Designing a minibinder against PemK

How can a helical binder cover nonpolar side chains while accommodating the positively charged arginines beside them? That is the problem at this site on growth inhibitor PemK from Skermanella aerolata, where helix, strand and loop residues share one surface. All structures and outcomes here are computed, with nothing measured in the laboratory.

Target sequence: MPFPTPRPGLVIDYSYLWLAKHRQGQVEGTQDQPCVIMLATEGAANGTVITVAPITHSPPQDDAAVEIPAATKQRHGLDAERSWVVISEVIRFVWAGPHLRPISRENAGRFDYGMLPPALFTRIRNLLVENARQRRIGLVVRQE

Starting binder: DEDKEELKKALAILSDRAQKMVQAGSPEGKDAQQAVLEAQLVLESKTIKKAAKKIEKVVKKVGVKDKKIEKAIKRALQ

This is the structural model for those sequences.
Amino acid sequence: MPFPTPRPGLVIDYSYLWLAKHRQGQVEGTQDQPCVIMLATEGAANGTVITVAPITHSPPQDDAAVEIPAATKQRHGLDAERSWVVISEVIRFVWAGPHLRPISRENAGRFDYGMLPPALFTRIRNLLVENARQRRIGLVVRQE
Amino acid sequence: DEDKEELKKALAILSDRAQKMVQAGSPEGKDAQQAVLEAQLVLESKTIKKAAKKIEKVVKKVGVKDKKIEKAIKRALQ
């Protein structure tokens, strides 16, 4: 089954390496993490470079995240727990890479939860732009 | 839009240069990477002129001399 075409706003399941674990030099068993594609750009060295923002169930301190409405989560097949798109860190990788995961065992040929609503995506992107302007984004490049 | 696509190509080159600066241990490399990220996001969310201004600043940070990039910025600012 072919991978989906990566587009800004697409929600994918990604094998996340926690920043703290990465700093310790450990390769831990991955936790699949929903992420929003924020950018999909042609790289100079071939391939599409993807920038994602993670989705978490941990309510953030201050305004470091944007909550995803429950109705949106239900329509896209995300779980029922409250979730936020984190706007203080991103991961960059070359599409599709070894860390892209199918969204479930039952749908092993499907690798995305669909597109976020445009208004929600625009809000996330605007906040991410402001954090980038202020140099407040933790950016990790996955070379694998 | 032709201007937007040319700026995307410019940003791909600038992004690669910024990453190479980080890999080389340049203290300016991480700032350059965030400036590229900002410009990429602005290009997708704001006017072409706003993006071109951000890209011009990235060019100065990474020190790339590329006539195609300069031309693309100039056209976008008109």
């Amino acid at each position: 089954m072919p991978f989906p075409t990566p587009r800004p706003g697409l929600v994918i399941d990604y094998s996340y390496l926690w920043l703290a674990k990465h700093r310790q030099g450990q390769v831990e068993g991955t936790q699949d993490q929903p992420c929003v594609i924020m950018l999909a750009t042609e790289g100079a060295a071939n391939g599409t470079v993807i920038t994602v923002a993670p989705i978490t169930h941990s309510p953030p301190q201050d305004d470091a995240a944007v909550e995803i409405p429950a109705a949106t989560k239900q329509r896209h097949g995300l779980d029922a727990e409250r979730s936020w798109v984190v706007i203080s860190e991103v991961i960059r990788f070359v599409w599709a890479g070894p860390h892209l995961r199918p969204i479930s065992r039952e749908n092993a040929g499907r690798f995305d939860y669909g597109m976020l609503p445009p208004a929600l995506f625009t809000r996330i992107r605007n906040l991410l732009v402001e954090n980038a302007r202020q140099r407040r984004i933790g950016l990790v490049v996955r070379q694998e | 839009d032709e201007d937007k696509e040319e700026l995307k190509k410019a940003l791909a080159i600038l992004s690669d240069r910024a990453q190479k600066m980080v890999q080389a241990g340049s203290p300016e490399g991480k700032d350059a990477q965030q400036a590229v990220l900002e410009a990429q996001l602005v290009l997708e969310s704001k006017t072409i002129k706003k993006a071109a201004k951000k890209i011009e600043k990235v060019v100065k940070k990474v020190g790339v001399k590329d006539k195609k990039i300069e031309k693309a910025i100039k056209r976008a600012l008109q």

Each design makes replacements in the reference, the best binder so far, and is compared with it. The starting binder is the first reference.

1. What does Gln33Lys do in helix 2? Prediction: it impairs binding. The glutamine lies at the fringe of target Leu139 and Val141, and lysine only grazes Leu139. Such marginal contacts do not explain the loss.

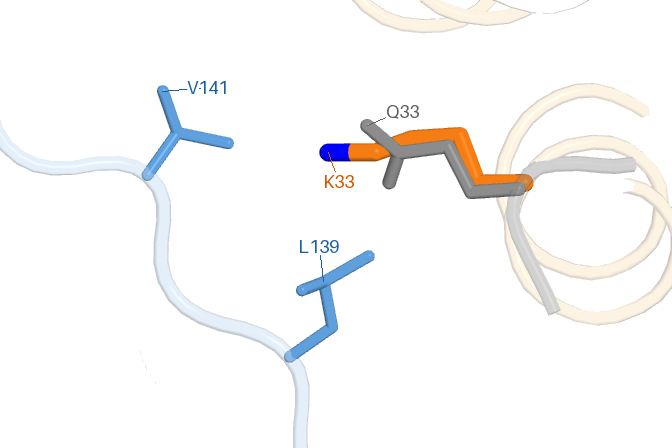
Gln33Lys beside target Leu139 and Val141, with the old side chain gray, the new one orange and target residues blue. Dashes in these pictures mark polar contacts in a single prediction; the text counts only contacts that most of the models share.

2. How does Ser45Val fare, at the end of helix 2? Prediction: binding improves. Serine rests against target Arg125, while valine also reaches Val129. The added nonpolar contact probably helps, even though binder Glu44 loses a backbone hydrogen bond to target Arg125. This design becomes the reference.

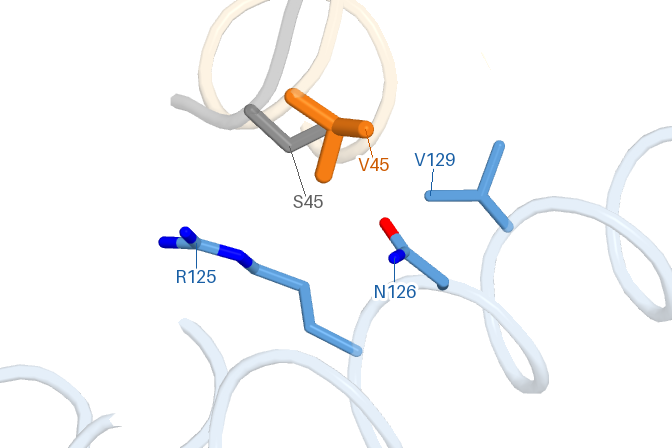
Ser45Val with target Arg125, Asn126 and Val129.

3. What follows from Glu38Leu + Val42Ile? Prediction: the pair impairs binding. Leucine keeps the glutamate's contacts with target Ala132 and Arg133 but cannot form its salt bridge to Arg135. Isoleucine, like the valine before it, scarcely reaches the target. A charge pair seems to have been surrendered for little new packing.

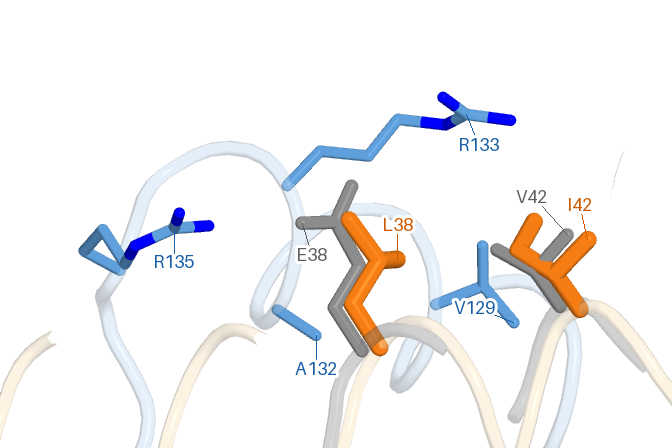
Glu38Leu + Val42Ile with target Val129, Ala132, Arg133 and Arg135.

4. What if helix 2 takes Gln34His + Leu37Met + Gln40Asn + Leu41Ser? Prediction: binding is impaired. Histidine loses the hydrogen bond to the backbone of target Ile137, methionine leaves Ile137 for target Arg92, and serine no longer reaches target Leu128. Asparagine gains a hydrogen bond to target Thr41, apparently too little to compensate.

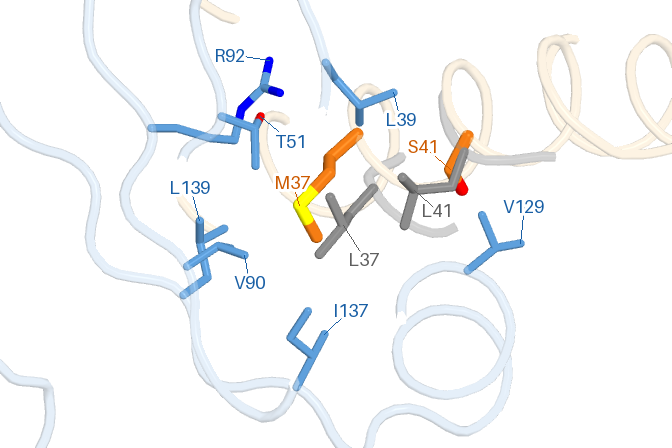
Leu37Met + Leu41Ser with target Leu39, Arg92, Val129 and Ile137.

5. Does Ala12Leu in helix 1 make a difference? Prediction: binding is about the same, so alanine stays. The larger side chain exchanges contact with target Gly43 for Thr41 and Val49, seemingly an even trade.

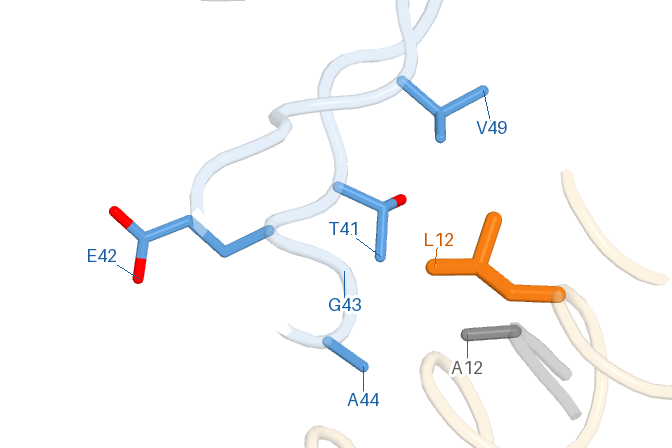
Ala12Leu near target Thr41, Gly43 and Val49.

6. How does Glu38Tyr + Val45Asp compare? Prediction: it impairs binding. Tyrosine gives up the salt bridge to target Arg135 and gains contact with Val129. Aspartate forms a salt bridge to target Arg125 but loses the valine's contact with Val129. Either exchange could be responsible, and this design alone cannot separate them.

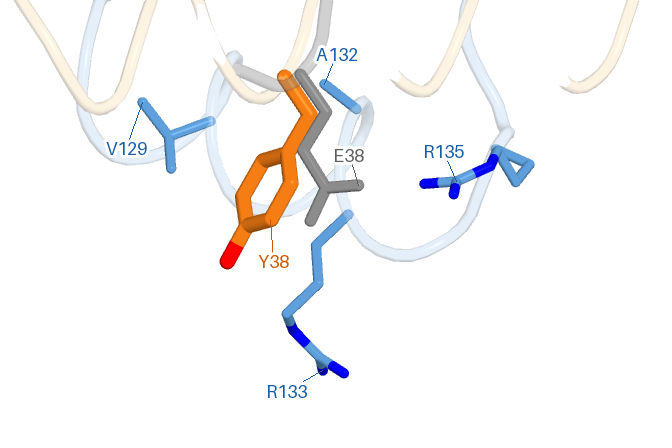
Glu38Tyr with target Val129, Ala132, Arg133 and Arg135.

7. What comes of Ala12Leu + Leu37Phe + Glu38Pro + Val45Ala? Prediction: binding is severely impaired. Leucine meets target Thr41 and phenylalanine adds Leu39, Thr51 and Val90, but alanine falls short of target Val129. Proline loses target Arg133 and the Arg135 salt bridge. Lacking a backbone amide hydrogen, it may also disturb helix 2.

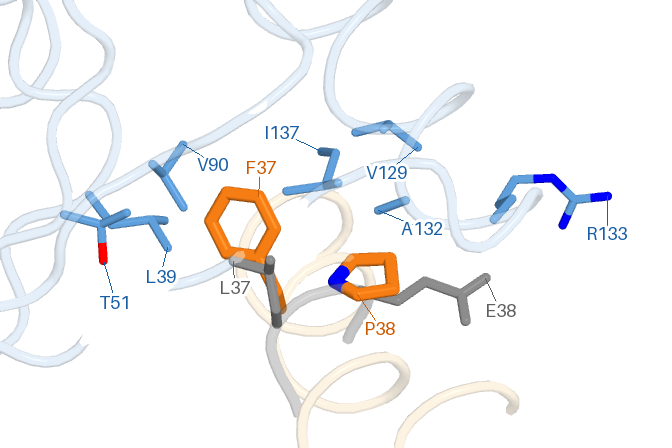
Leu37Phe + Glu38Pro with target Leu39, Thr51, Val90 and Ala132.

8. What about Gln34Ile + Glu38Tyr? Prediction: together they improve binding. Isoleucine trades a hydrogen bond to the backbone of target Ile137 for packing against that residue. Tyrosine loses the salt bridge to target Arg135 but spans Val129, Ala132 and Arg133. Covering nonpolar surface plausibly repays the lost polar bonds, though neither replacement can be credited alone. Both enter the reference. Since design 6 also contains this tyrosine, suspicion there shifts toward binder Asp45.

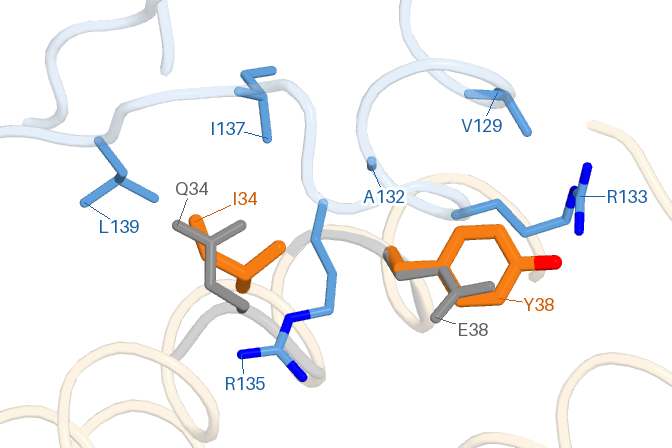
Gln34Ile + Glu38Tyr with target Val129, Ala132, Arg133, Arg135 and Ile137.

9. Where does Asp31Gln + Gln33Lys + Gln40Ala + Leu41Met lead? Prediction: it greatly impairs binding. Binder position 31 loses its salt bridge to target Arg135, and alanine cannot keep the glutamine's hydrogen bond to target Arg92. Lysine settles against target Leu139 and Val141, and methionine adds Ala132. The lost arginine partners may matter more than this extra packing.

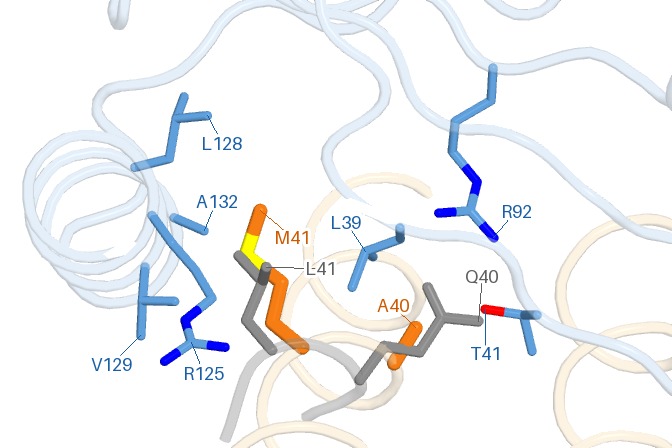
Gln40Ala + Leu41Met with target Leu39, Arg92, Leu128 and Ala132.

10. What does Val59Ala do in helix 3? Prediction: binding is essentially unchanged, and valine is retained. Neither side chain makes lasting contact with PemK.

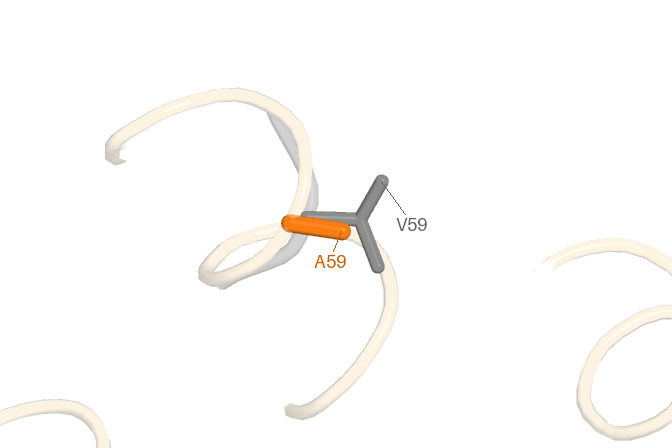
Val59Ala, with no target residue close enough to draw.

11. How does the site respond to Leu37Trp + Glu44Gln? Prediction: binding is strongly impaired. Tryptophan hydrogen-bonds to target Thr51 and adds contact with Val90 and Ala132, while glutamine meets target Leu39. However, binder Ile34 loses target Ile137, binder Gln40 loses target Leu39, and binder Leu41 loses target Leu128. The bulky ring may gain its contacts by displacing its neighbors.

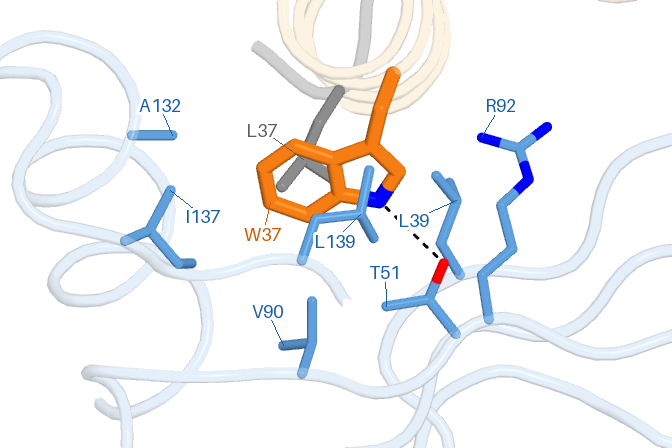
Leu37Trp among target Thr51, Val90, Ala132, Ile137 and Leu139.

12. What is the effect of Asp31Asn + Glu44Pro? Prediction: these replacements impair binding. Neutral asparagine reduces the salt bridge with target Arg135 to a hydrogen bond. The glutamate only brushes the target, so any cost from proline more likely comes from straining the helix.

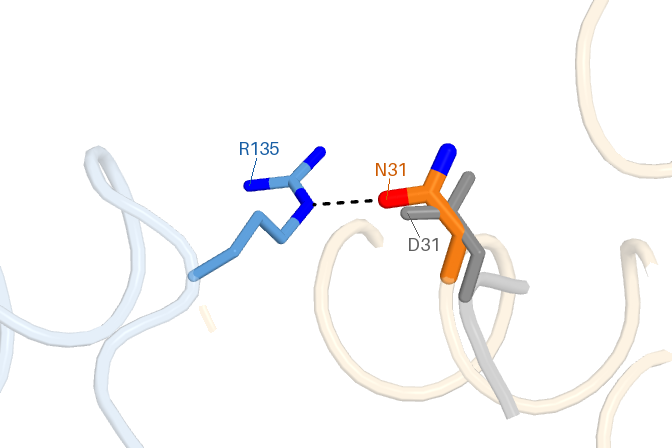
Asp31Asn beside target Arg135.

13. Does reversing a charge in helix 4 with Lys71Glu matter? Prediction: binding hardly changes, and the reference stands. Neither residue engages PemK steadily, so the new negative charge has no regular partner among its arginines.

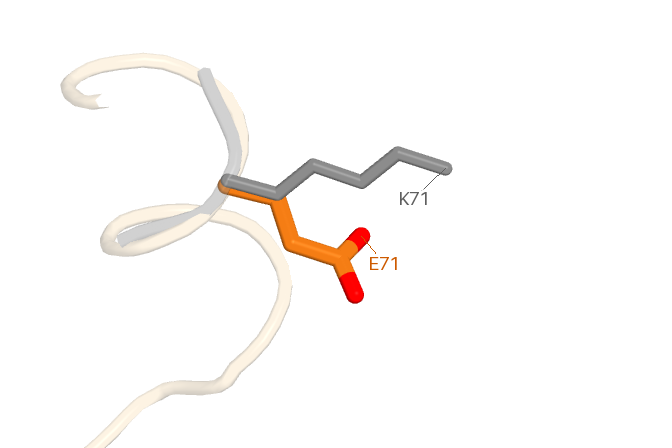
Lys71Glu, with no target residue within drawing range.

14. What happens when Gln19Asn shortens a side chain in helix 1? Prediction: binding stays much the same, and the replacement is not kept. Contact with target Val141 fades, suggesting that it is dispensable, although binder Lys30 also gains a hydrogen bond to the backbone of target Leu139.

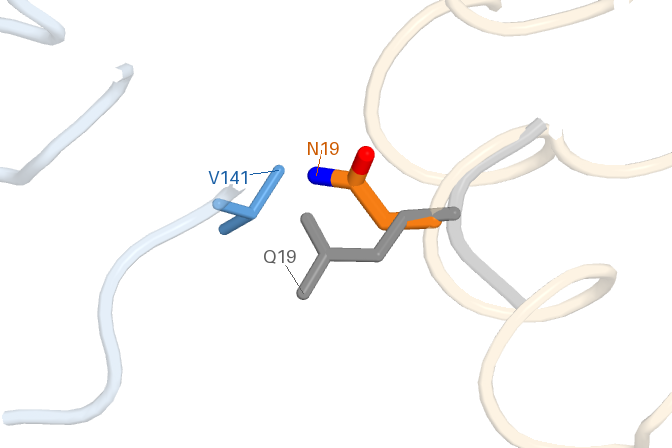
Gln19Asn beside target Val141.

15. And Val64Leu, in a binder loop? Prediction: there is no appreciable change in binding. Both side chains lack stable contact with the target, and valine remains.

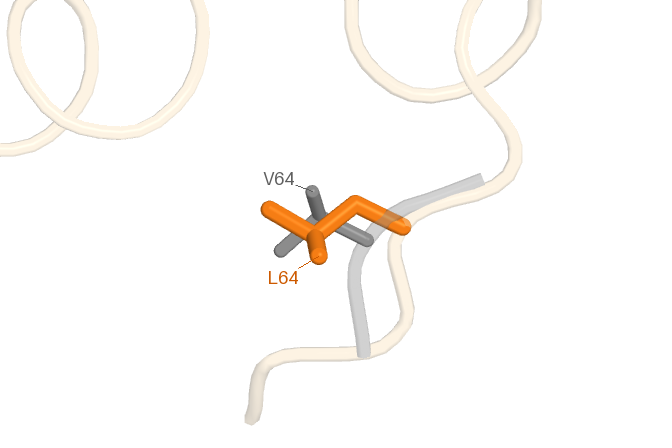
Val64Leu, with no target residue near enough to show.

16. How does Ser15Asp + Leu37Val + Tyr38Asn + Val45Lys perform? Prediction: the set sharply impairs binding. Aspartate turns a hydrogen bond with target Arg92 into a salt bridge, asparagine bonds to the backbone of target Val129, and lysine bonds to target Asn126. Yet binder position 37 loses target Ile137, and binder positions 38 and 45 stop packing against target Val129. Polar bonds, which must compete with water, appear to be poor substitutes for this nonpolar cover.

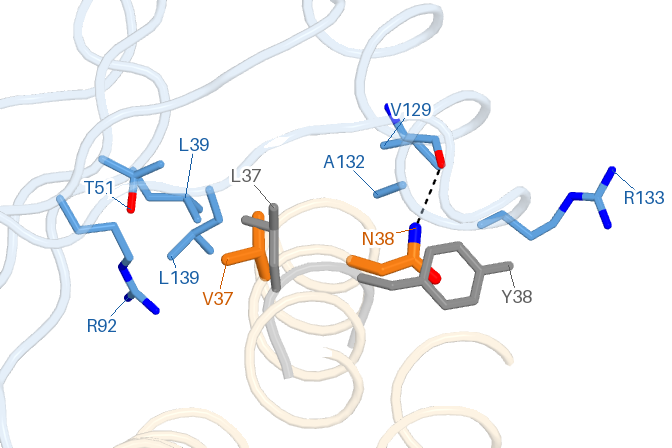
Leu37Val + Tyr38Asn with target Arg92, Val129, Ala132 and Leu139.

17. What results from Ala12Met + Gln33Ser + Tyr38Met + Leu41Ile? Prediction: binding is greatly impaired. Binder Met12 adds target Val49, and serine stays peripheral. Binder Met38 misses target Val129, while isoleucine exchanges target Leu128 for Arg125. The unchanged binder Leu37 and Val45 lose packing too, suggesting that shape matters as well as hydrophobicity.

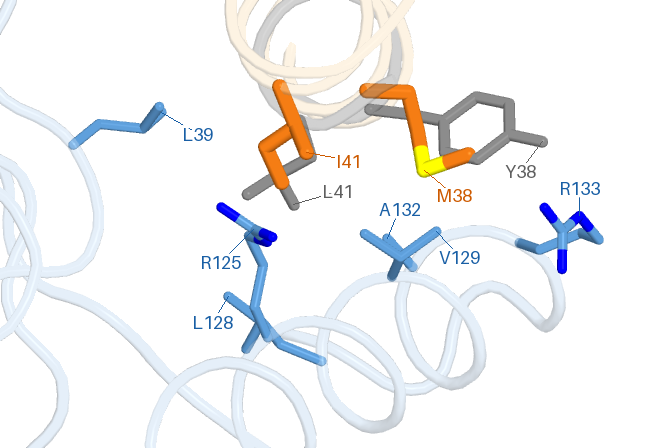
Tyr38Met + Leu41Ile with target Leu39, Arg125, Leu128 and Val129.

18. What does Ala12Arg + Ile13Leu + Ser15Leu + Gln40Leu bring? Prediction: binding remains about level, so none is carried forward. Arginine hydrogen-bonds to the target backbone at Thr41 and Gly47, while binder position 13 stays out of contact. Binder Leu15 and Leu40 offer packing but forfeit hydrogen bonds to target Arg92. Gains and losses may cancel.

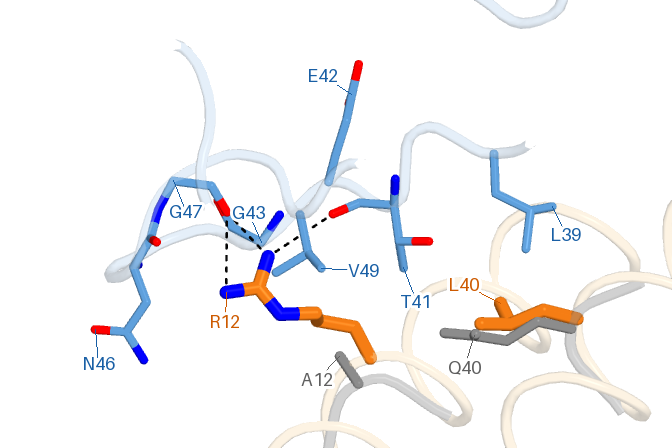
Ala12Arg + Gln40Leu with target Leu39, Thr41, Gly43 and Gly47.

19. How does Asp1Ser + Gln19Asp + Glu28Lys + Val62Thr fare? Prediction: the combination improves binding and becomes the reference. Aspartate leaves target Val141 and forms a salt bridge with Arg92, which loses its hydrogen bond to binder Gln40. The other replaced positions have no steady target contact before or after. Because the similarly sized asparagine in design 14 changes little, the new charge pair is a plausible cause, though it is not tested alone.

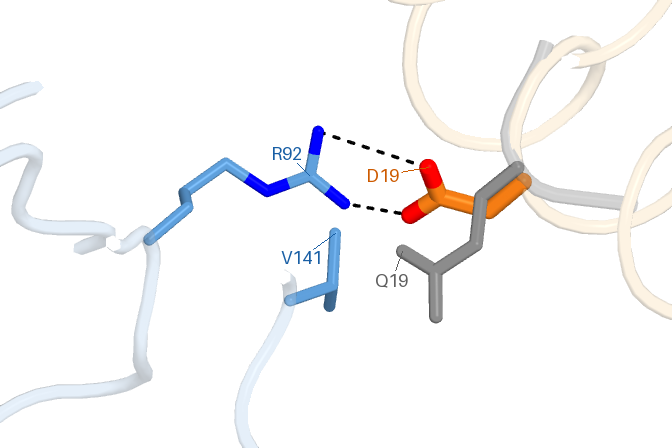
Gln19Asp with target Arg92 and Val141.

Design 19 is the best overall and is predicted to improve binding greatly over the start, with a confidently modelled interface. It carries Asp1Ser + Gln19Asp + Glu28Lys + Gln34Ile + Glu38Tyr + Ser45Val + Val62Thr.

Final binder: SEDKEELKKALAILSDRADKMVQAGSPKGKDAQIAVLYAQLVLEVKTIKKAAKKIEKVVKKTGVKDKKIEKAIKRALQ

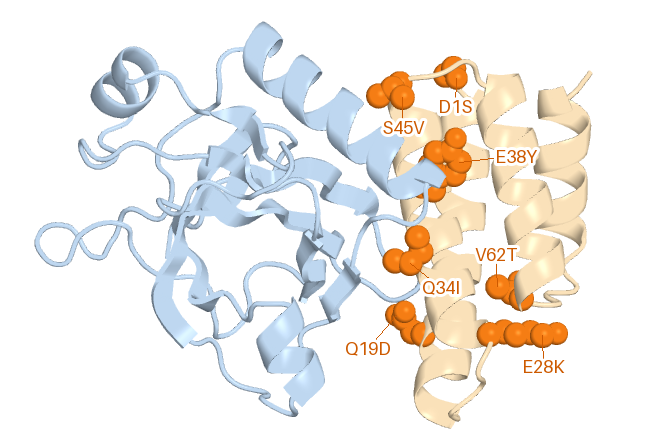
The final complex, with the target pale blue, the binder pale orange and side chains that differ from the start as orange spheres.

The predictions favor a closely fitted, largely nonpolar face on binder helix 2. Ile34 and Leu37 cover target Ile137, while binder Leu41 meets target Leu39, Leu128 and Val129. The ring of binder Tyr38 lies against target Ala132 and Arg133, and the compact binder Val45 against target Arg125 and Val129. Around this face, they favor acidic partners for arginines: binder Asp31 for target Arg135, and binder Asp19 for target Arg92. Binder positions 12, 15 and 40 appear more tolerant.

The warnings come mostly from combined replacements, so each is an inference. The predictions disfavor proline in helix 2, large aromatic rings at binder position 37, charge at 45, loss of charge at 31 and departures from leucine at 41. They favor keeping the central packing intact over adding contacts at its expense.